# Reshaping a nanobody against a phage tail protein

The target, a bacterial phage tail protein: MSVINRATAHYAAQERLIISVPEWGDESGPLMVHVFPMTMAEVNLMQKIASKKASNIEQAANIIVVKAKDESGKRIFSINDRDKLMQEADYRVVSRIAEKIEEHFFGDLDTHKGNSDATPSDATS

The starting nanobody: EVQLVESGGGLVQAGDSLRLSCTASGRIDFSYIAAWFRQAPGKEREFVSVISLLLGSTDYADSVRGRFSISADSAKNTVYLQMNSLKPEDTAVYYCAVVRRFLLKGASREGLYDHWGQGTQVTVSS

Folding the sequences together gives this model.
């Protein structure tokens, strides 16, 4: 097996995140958003569509249109849907999805804050 | 494992420009946001500016907006702060800081960041 095949196999074996989005569901149930590991193509795409002065909602929308996938690994939104997400979607839902994606990659922000104060318990013996 | 070294500080006159650099010893790639903070004598450390290395978005404290500009050069593993139209009030030790994130939500909070540089002194005389 070639090295490139081992690289893509390693990628395919990694755990995906699944986010339930009832607000955007249909009669079949909630929308299920699948999030795969980041590829370099996705990094490049995000950087192409990004704006230096993007608001938090624009930043969240950019992450969603690139990273939100269906079960088969196909993007749920086109890049053109970004403007509708910014203008016509509930910001609480958009933000929640973007934050869950970020937590998946980097862990909870509060966990990072809390580790500076850890003190071993004293042993009285 | 990430160590940050600031450079470019010094003594300048009001109205001058200065460019600070923050170079990382470990990789800081697209998965980081990078920020500048500053601390004047007798004051609390305050937020200056932040950049998302993935998204390219930036934010600034109101006191520096329009005068300061943050940028990054991933090839050099370096983040810059261009400071124009410097005022005596800009006198401080400037620190760079990084954390793994995409978004700038909460980025003005110093407690967000888990890697800090040692700081570089900027002194602006009148």
């Amino acid at each position: 097996m070639s090295v490139i095949n081992r690289a893509t196999a390693h990628y395919a074996a990694q755990e995906r995140l699944i986010i339930s989005v009832p607000e955007w569901g249909d009669e079949s149930g909630p929308l299920m958003v699948h999030v795969f590991p980041m590829t370099m193509a996705e990094v490049n795409l995000m950087q192409k569509i990004a704006s230096k002065k993007a608001s938090n909602i624009e930043q969240a929308a950019n992450i969603i249109v690139v990273k939100a996938k269906d079960e088969s690994g196909k993007r749920i939104f086109s890049i053109n849907d970004r403007d509708k997400l910014m203008q016509e979607a509930d910001y609480r839902v958009v933000s929640r999805i973007a934050e869950k994606i970020e937590e998946h990659f980097f862990g909870d922000l509060d966990t990072h804050k809390g580790n500076s104060d850890a003190t071993p318990s004293d042993a009285t013996s | 494992e990430v160590q940050l070294v600031e450079s470019g500080g010094g003594l300048v006159q009001a109205g001058d420009s200065l460019r600070l650099s923050c170079t990382a010893s470990g990789r800081i790639d697209f998965s980081y946001i990078a920020a500048w903070f500053r601390q004047a004598p007798g004051k609390e450390r305050e937020f200056v500016s932040v950049i998302s290395l993935l998204l390219g978005s930036t934010d600034y404290a109101d006191s520096v907006r329009g005068r300061f500009s943050i940028s990054a050069d991933s090839a050099k593993n370096t983040v810059y702060l261009q400071m124009n139209s410097l005022k005596p009030e800009d006198t401080a030790v400037y620190y760079c800081a990084v954390v793994r994130r995409f978004l700038l939500k909460g980025a003005s909070r110093e407690g967000l960041y888990d890697h800090w540089g040692q700081g570089t002194q900027v002194t602006v005389s009148s």

The site was largely helical. On the target, Met38, Val43, Met46, Ile63, Phe105 and Phe106 offered a greasy surface, accompanied by polar Gln47 and Gln59 and acidic Glu99 and Glu102. The nanobody met it with all three binding loops: CDR1 around position 30, CDR2 through the 50s and CDR3 from about 100. Numbering runs sequentially along each chain, with no antibody scheme.

All structures and binding effects here were computed, not measured. Each design below modified the working design, meaning the best one up to that point.

## 1. Gly56→Asp, Leu104→His and Asp114→Leu

Together, these substitutions placed the design below the starting nanobody in predicted binding. Asp56 formed a salt bridge with target Lys52, and His104 hydrogen-bonded to target Gln59, as the leucine's backbone had. Leu114 rested against target His112 but gave up the aspartate's hydrogen bond. The new salt bridge was not enough, and no single culprit could be identified.

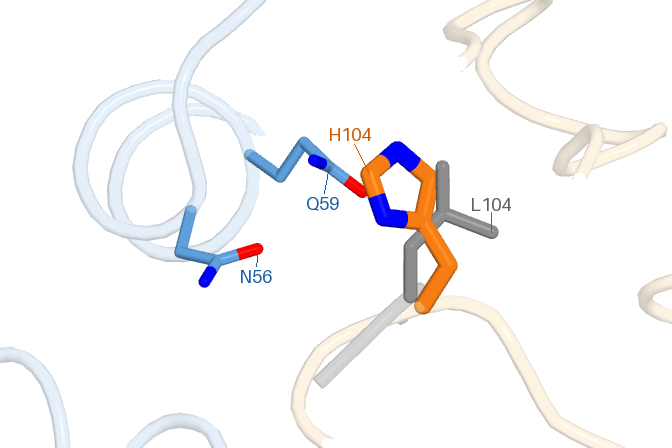
Leu104→His beside target Asn56 and Gln59, with the old side chain gray, the new one orange and target residues blue. Each close-up shows one of several predicted models, with close polar atoms joined by dashes; only those that persist from model to model count as bonds in the text.

## 2. Phe30→Met and Leu55→Ile

Once these were made, the nanobody was expected to grip more loosely. Phe30 had touched target Met38 and Val43, whereas methionine reached only Val43. Ile55 kept the leucine's partners, target Gln59 and Ile63. Hydrogen bonds to target Gln47 and His112 also disappeared elsewhere. Losing the broad aromatic ring may have hurt, though neither change was tested alone.

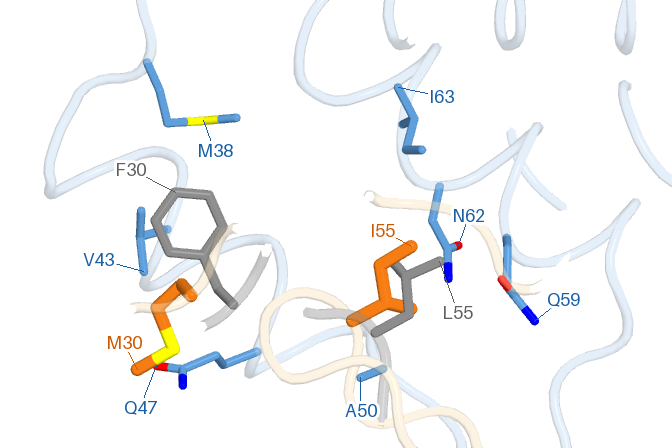
Phe30→Met and Leu55→Ile among target Met38, Val43, Gln59 and Ile63.

## 3. Phe30→Trp, Ser31→Thr and Ser108→Gly

With these in place, modelled binding was stronger, and this became the working design. Trp30 lay against target Met38 and Val43, and Thr31 against target Phe106, like their predecessors. Gly108 only grazed the target. The pose shifted, and the nanobody's Leu104 settled against target Gln59. The larger ring plausibly covered the greasy patch better, but the gain belonged to the trio.

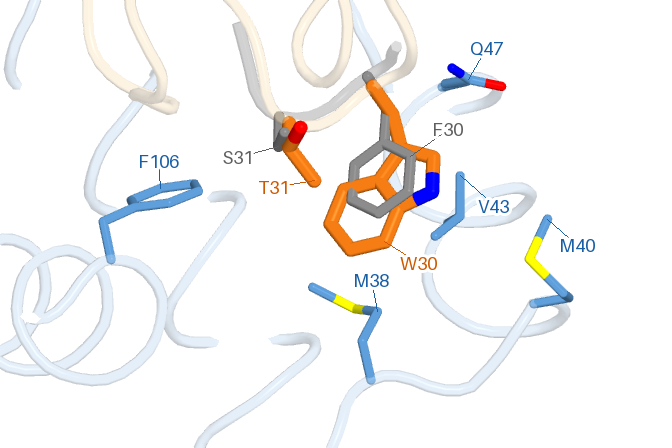
Phe30→Trp and Ser31→Thr with target Met38, Val43 and Phe106.

## 4. Trp30→Ser and Lys105→Phe

With this pair, predicted binding weakened sharply. Ser30 lost target Met38 and scarcely reached Val43. Phe105 touched target Asn56, Ile57, Ala60 and Glu99, but could not reproduce the lysine's salt bridge to Glu99. The pose moved, and CDR2 lost contacts with target Val43 and Ile63. Either substitution could have been costly.

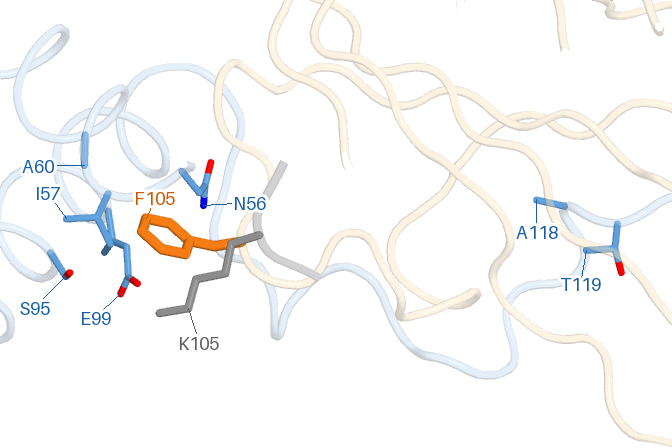
Lys105→Phe near target Asn56, Ile57, Ala60 and Glu99.

## 5. Ser57→Phe and Arg100→Lys

These substitutions severely compromised computed affinity. Ser57 had touched target Gln59, and phenylalanine added Ala50, Ala54 and Asn62. Lys100 stayed against target Phe106, as the arginine had. However, the nanobody's Leu55 lost target Gln59 while picking up Met46, so the bulky ring may have crowded its own loop. The lysine's share was unclear.

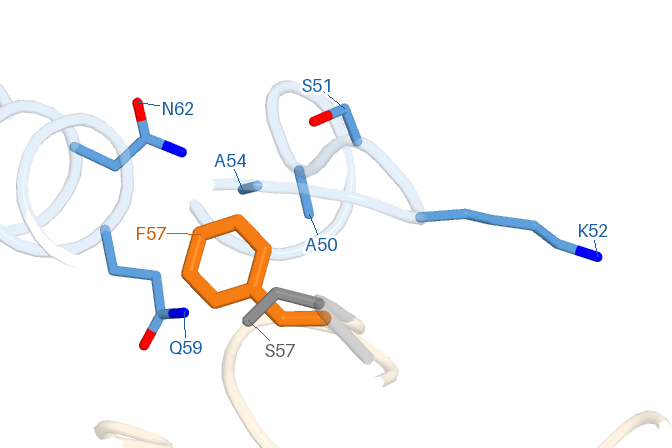
Ser57→Phe among target Ala50, Ala54, Gln59 and Asn62.

## 6. Leu103→Ile and Arg109→Ser

The prediction put this pair about level with the working design, which was retained. Ile103 kept target Gln59, Ile63 and Glu102 but lost Ala98 and Glu99. Position 109 had no lasting contact either way. The nanobody's Arg101 lost its salt bridge to target Glu102, perhaps offset by new CDR2 contacts with target Met46 and Ser51.

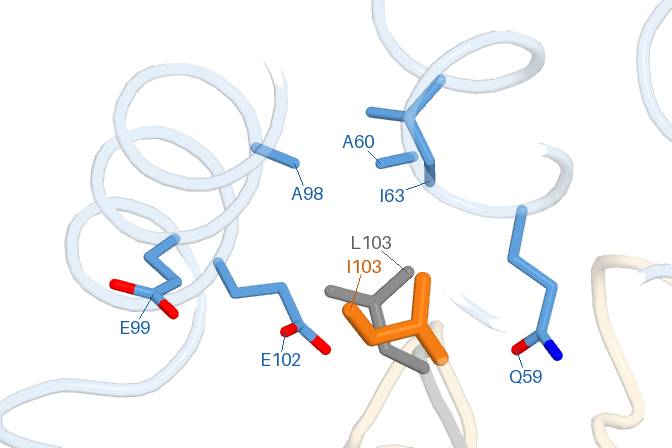
Leu103→Ile with target Gln59, Ile63, Ala98, Glu99 and Glu102.

## 7. Gly56→Ala and Lys105→Val

Once these were made, the modelled grip was far looser. Ala56 skimmed target residues 50 to 52, just as glycine had. Val105 touched target Asn56, but the salt bridge to target Glu99 was gone. Both designs that removed Lys105 fared badly, suggesting that its charge mattered, although each carried a second substitution.

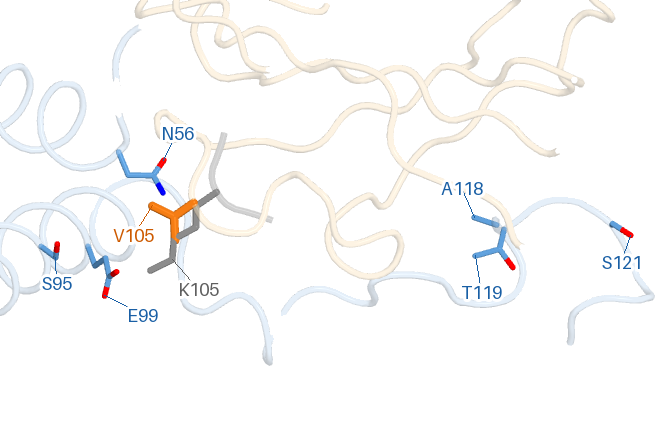
Lys105→Val near target Asn56 and Glu99.

## 8. Gly56→Glu and Leu112→Gln

With these in place, predicted binding was stronger, and both were carried forward. Glu56 reached target Gln47, a contact the glycine lacked, and the nanobody's Ser57 gained a hydrogen bond to the backbone of target Ser51. Gln112 merely brushed target Lys113, where leucine had made no lasting contact. The longer side chain at 56 seemed the likelier contributor.

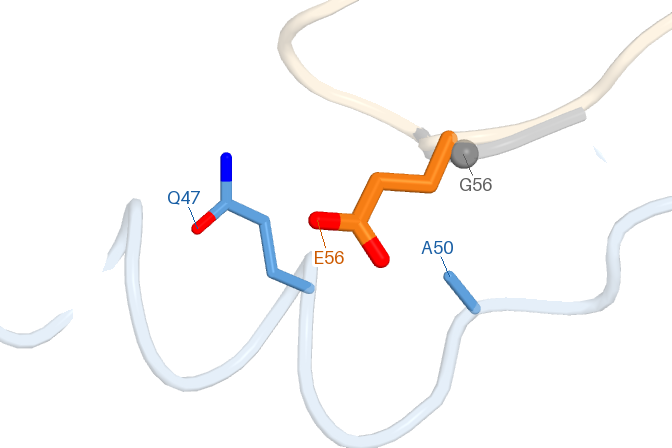
Gly56→Glu beside target Gln47 and Ala50.

## 9. Asp59→Gly

With this substitution, computed binding weakened greatly. The nanobody's Asp59 had no stable target contact, and glycine only grazed target Ala123, so the contacts did not explain the loss. Glycine's flexibility may have unsettled the strand leading out of CDR2.

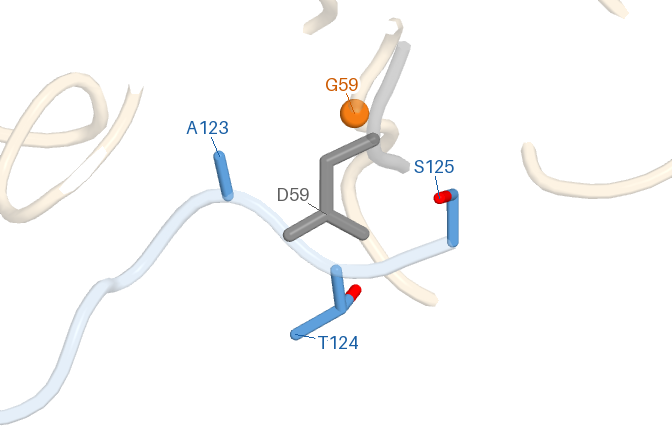
Asp59→Gly near target Ala123, Thr124 and Ser125.

## 10. Trp30→Phe, Glu56→Gly and Gln112→Glu

This trio reduced predicted affinity. Phe30 still touched target Met38 and Val43, but Gly56 lost target Gln47, Glu112 made no lasting contact, and the pose shifted. Two of the changes restored starting residues, so the result was consistent with a benefit from Trp30, Glu56 or both, without separating them from position 112.

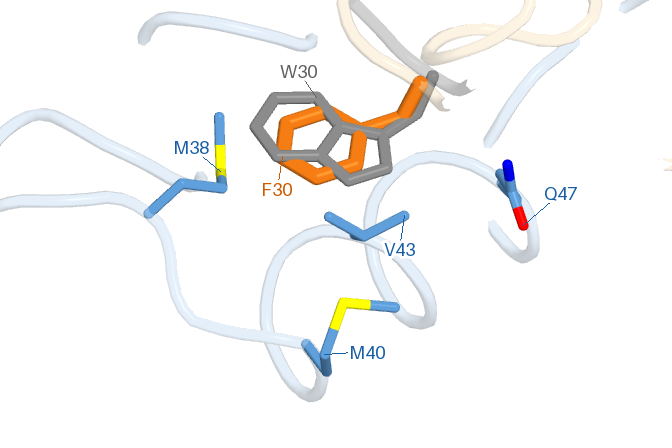
Trp30→Phe with target Met38, Met40, Val43 and Gln47.

## 11. Leu103→Ile and Leu104→Phe

The prediction placed this pair far below the working design. Ile103 again lost target Ala98 and Glu99. Phe104 preserved the leucine's contact and backbone hydrogen bond with target Gln59, gaining no partners for its extra bulk. Since Ile103 had been tolerated in design 6, suspicion fell on the phenylalanine or the combination, though the contacts hardly explained so large a drop.

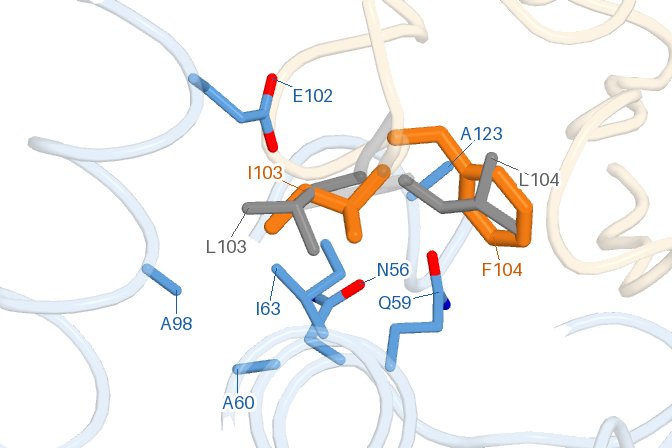
Leu103→Ile and Leu104→Phe around target Gln59, Ile63, Ala98 and Glu102.

## 12. Trp30→Leu

Once this was made, the nanobody was expected to hold on far more loosely. No reliable bound arrangement emerged, so the leucine's contacts could not be read. Tryptophan had spanned target Met38 and Val43, and a smaller side chain, even a hydrophobic one, was apparently a poor stand-in.

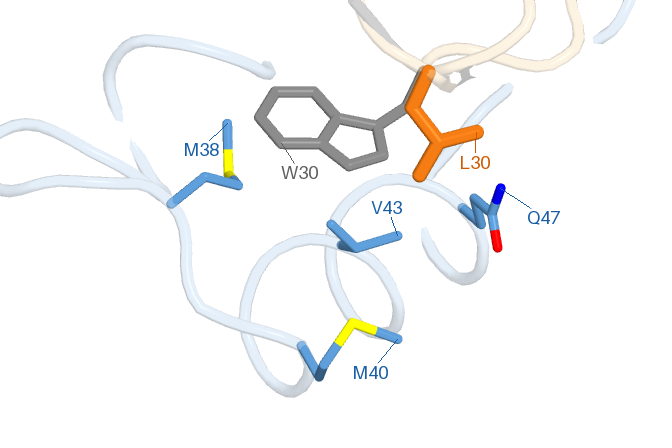
Trp30→Leu near target Met38, Met40, Val43 and Gln47.

## 13. Leu103→Ile and Asp114→Glu

With these in place, predicted binding was much weaker, and the nanobody's placement was too uncertain to interpret. Leu103 had bridged the target helices bearing Ile63 and Glu102, while Asp114 had no persistent contact in this working design. Ile103 had now appeared in one neutral and two poor designs, so its accompanying changes probably mattered.

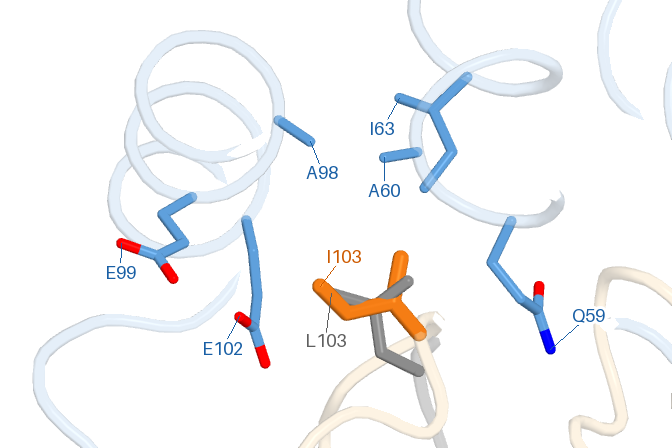
Leu103→Ile near target Gln59, Ile63, Ala98, Glu99 and Glu102.

## 14. Leu54→Phe

With this substitution, modelled binding fell steeply. Phenylalanine kept the leucine's partners, target Val43 and Met46, and added Met38. But the pose shifted, and the nanobody's Leu53 lost its backbone hydrogen bond to target Gln47, Leu55 lost target Ile63, and Ser57 lost target Gln59. The ring seemed too large to let the rest of CDR2 sit properly.

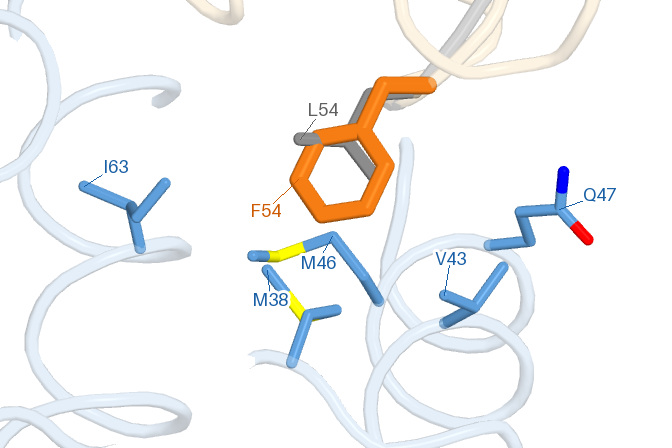
Leu54→Phe among target Met38, Val43, Met46, Gln47 and Ile63.

## 15. Glu56→Leu

This substitution boosted predicted affinity and joined the working design. Leucine kept the glutamate's contact with target Gln47 and added Ala50. The glutamate had formed no salt bridge, so this spot probably rewarded nonpolar surface lying along the target more than charge.

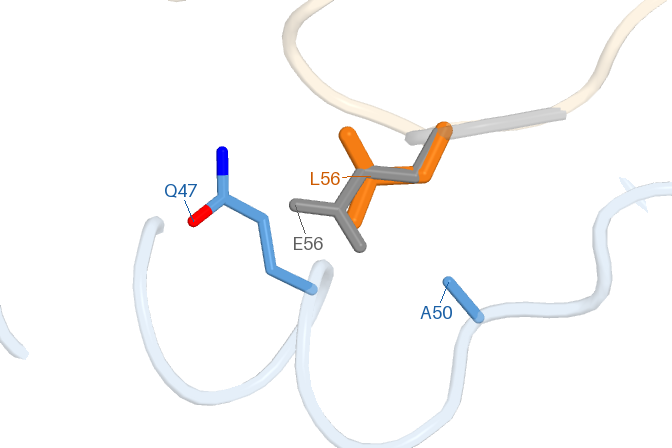
Glu56→Leu beside target Gln47 and Ala50.

## 16. Trp30→Ser

The prediction ranked this substitution far beneath the working design. Serine lost target Met38 and only skimmed Val43 and Gln47, while the nanobody's Leu103 lost target Glu99. Made alone this time, the change was damaging by itself, presumably because a small polar side chain left the greasy patch uncovered.

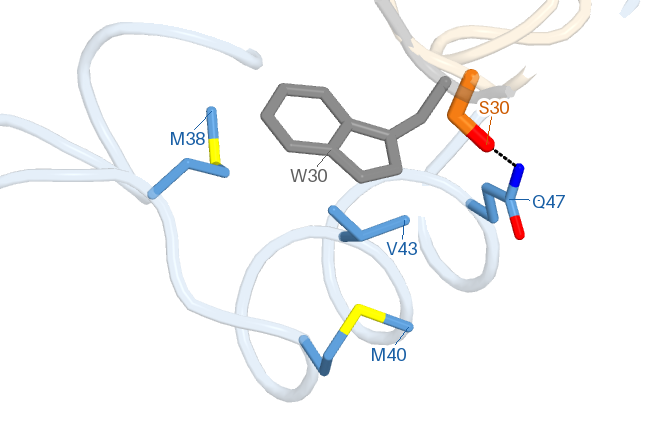
Trp30→Ser near target Met38, Val43 and Gln47.

## 17. Leu54→Val

Once this was made, the computed grip was much looser. The shorter valine still touched target Met46 but no longer reached Val43. With phenylalanine also faring badly, position 54 appeared to need a close match in size and shape.

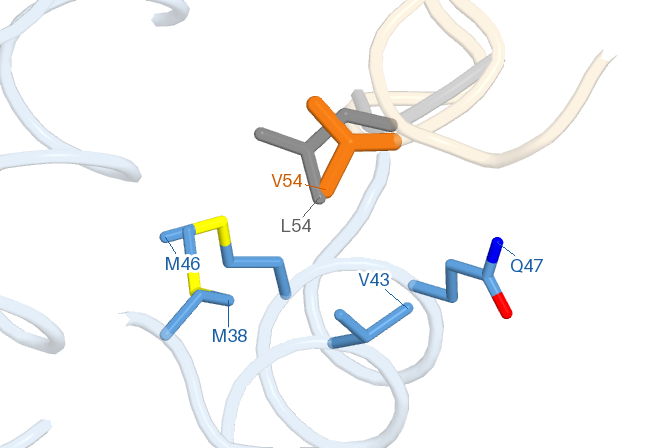
Leu54→Val among target Met38, Val43, Met46 and Gln47.

## The final design

The best design overall was design 15: EVQLVESGGGLVQAGDSLRLSCTASGRIDWTYIAAWFRQAPGKEREFVSVISLLLLSTDYADSVRGRFSISADSAKNTVYLQMNSLKPEDTAVYYCAVVRRFLLKGAGREGQYDHWGQGTQVTVSS

It carried Phe30→Trp, Ser31→Thr, Gly56→Leu, Ser108→Gly and Leu112→Gln. Its predicted binding was far better than the starting nanobody's, and its interface was modelled with confidence.

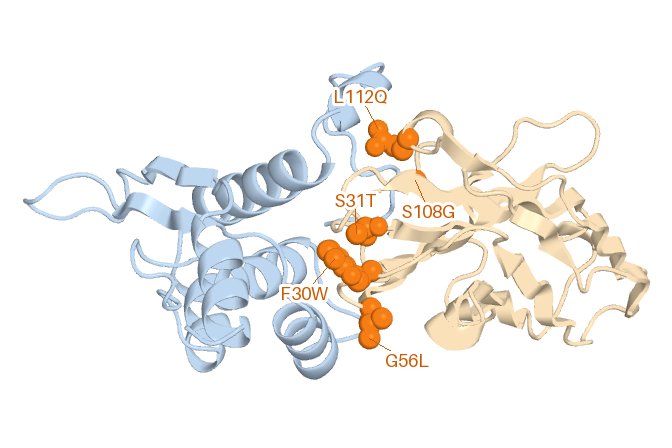
The final complex, with the target pale blue, the nanobody pale orange and side chains that differ from the start as orange spheres.

## What this target wants

The predictions favored a large aromatic residue at nanobody position 30, preferably tryptophan, over target Met38 and Val43. In CDR2 they favored leucine at 54, fitted against target Val43 and Met46, and leucine at 56, against target Gln47 and Ala50. Around these, Leu55 met target Gln59 and Ile63, while Leu53 and Thr58 made backbone hydrogen bonds to target Gln47 and Lys52.

In CDR3, the nanobody's Phe102, never varied, sat among target Met38, Ile63, Phe105 and Phe106, with Leu103 and Leu104 alongside at target Gln59. Its Arg101 and Lys105 supplied positive charges for target Glu102 and Glu99, respectively, and the predictions leaned toward keeping Lys105.

The clearest things to avoid were serine or leucine at nanobody position 30, a larger or smaller side chain at 54, and glycine at 59. Phenylalanine at 57 or 104 also looked unfavorable, though it was only tried alongside other changes. Extra contacts did not guarantee better predicted binding: the favored side chains added surface while leaving their neighbors' contacts intact.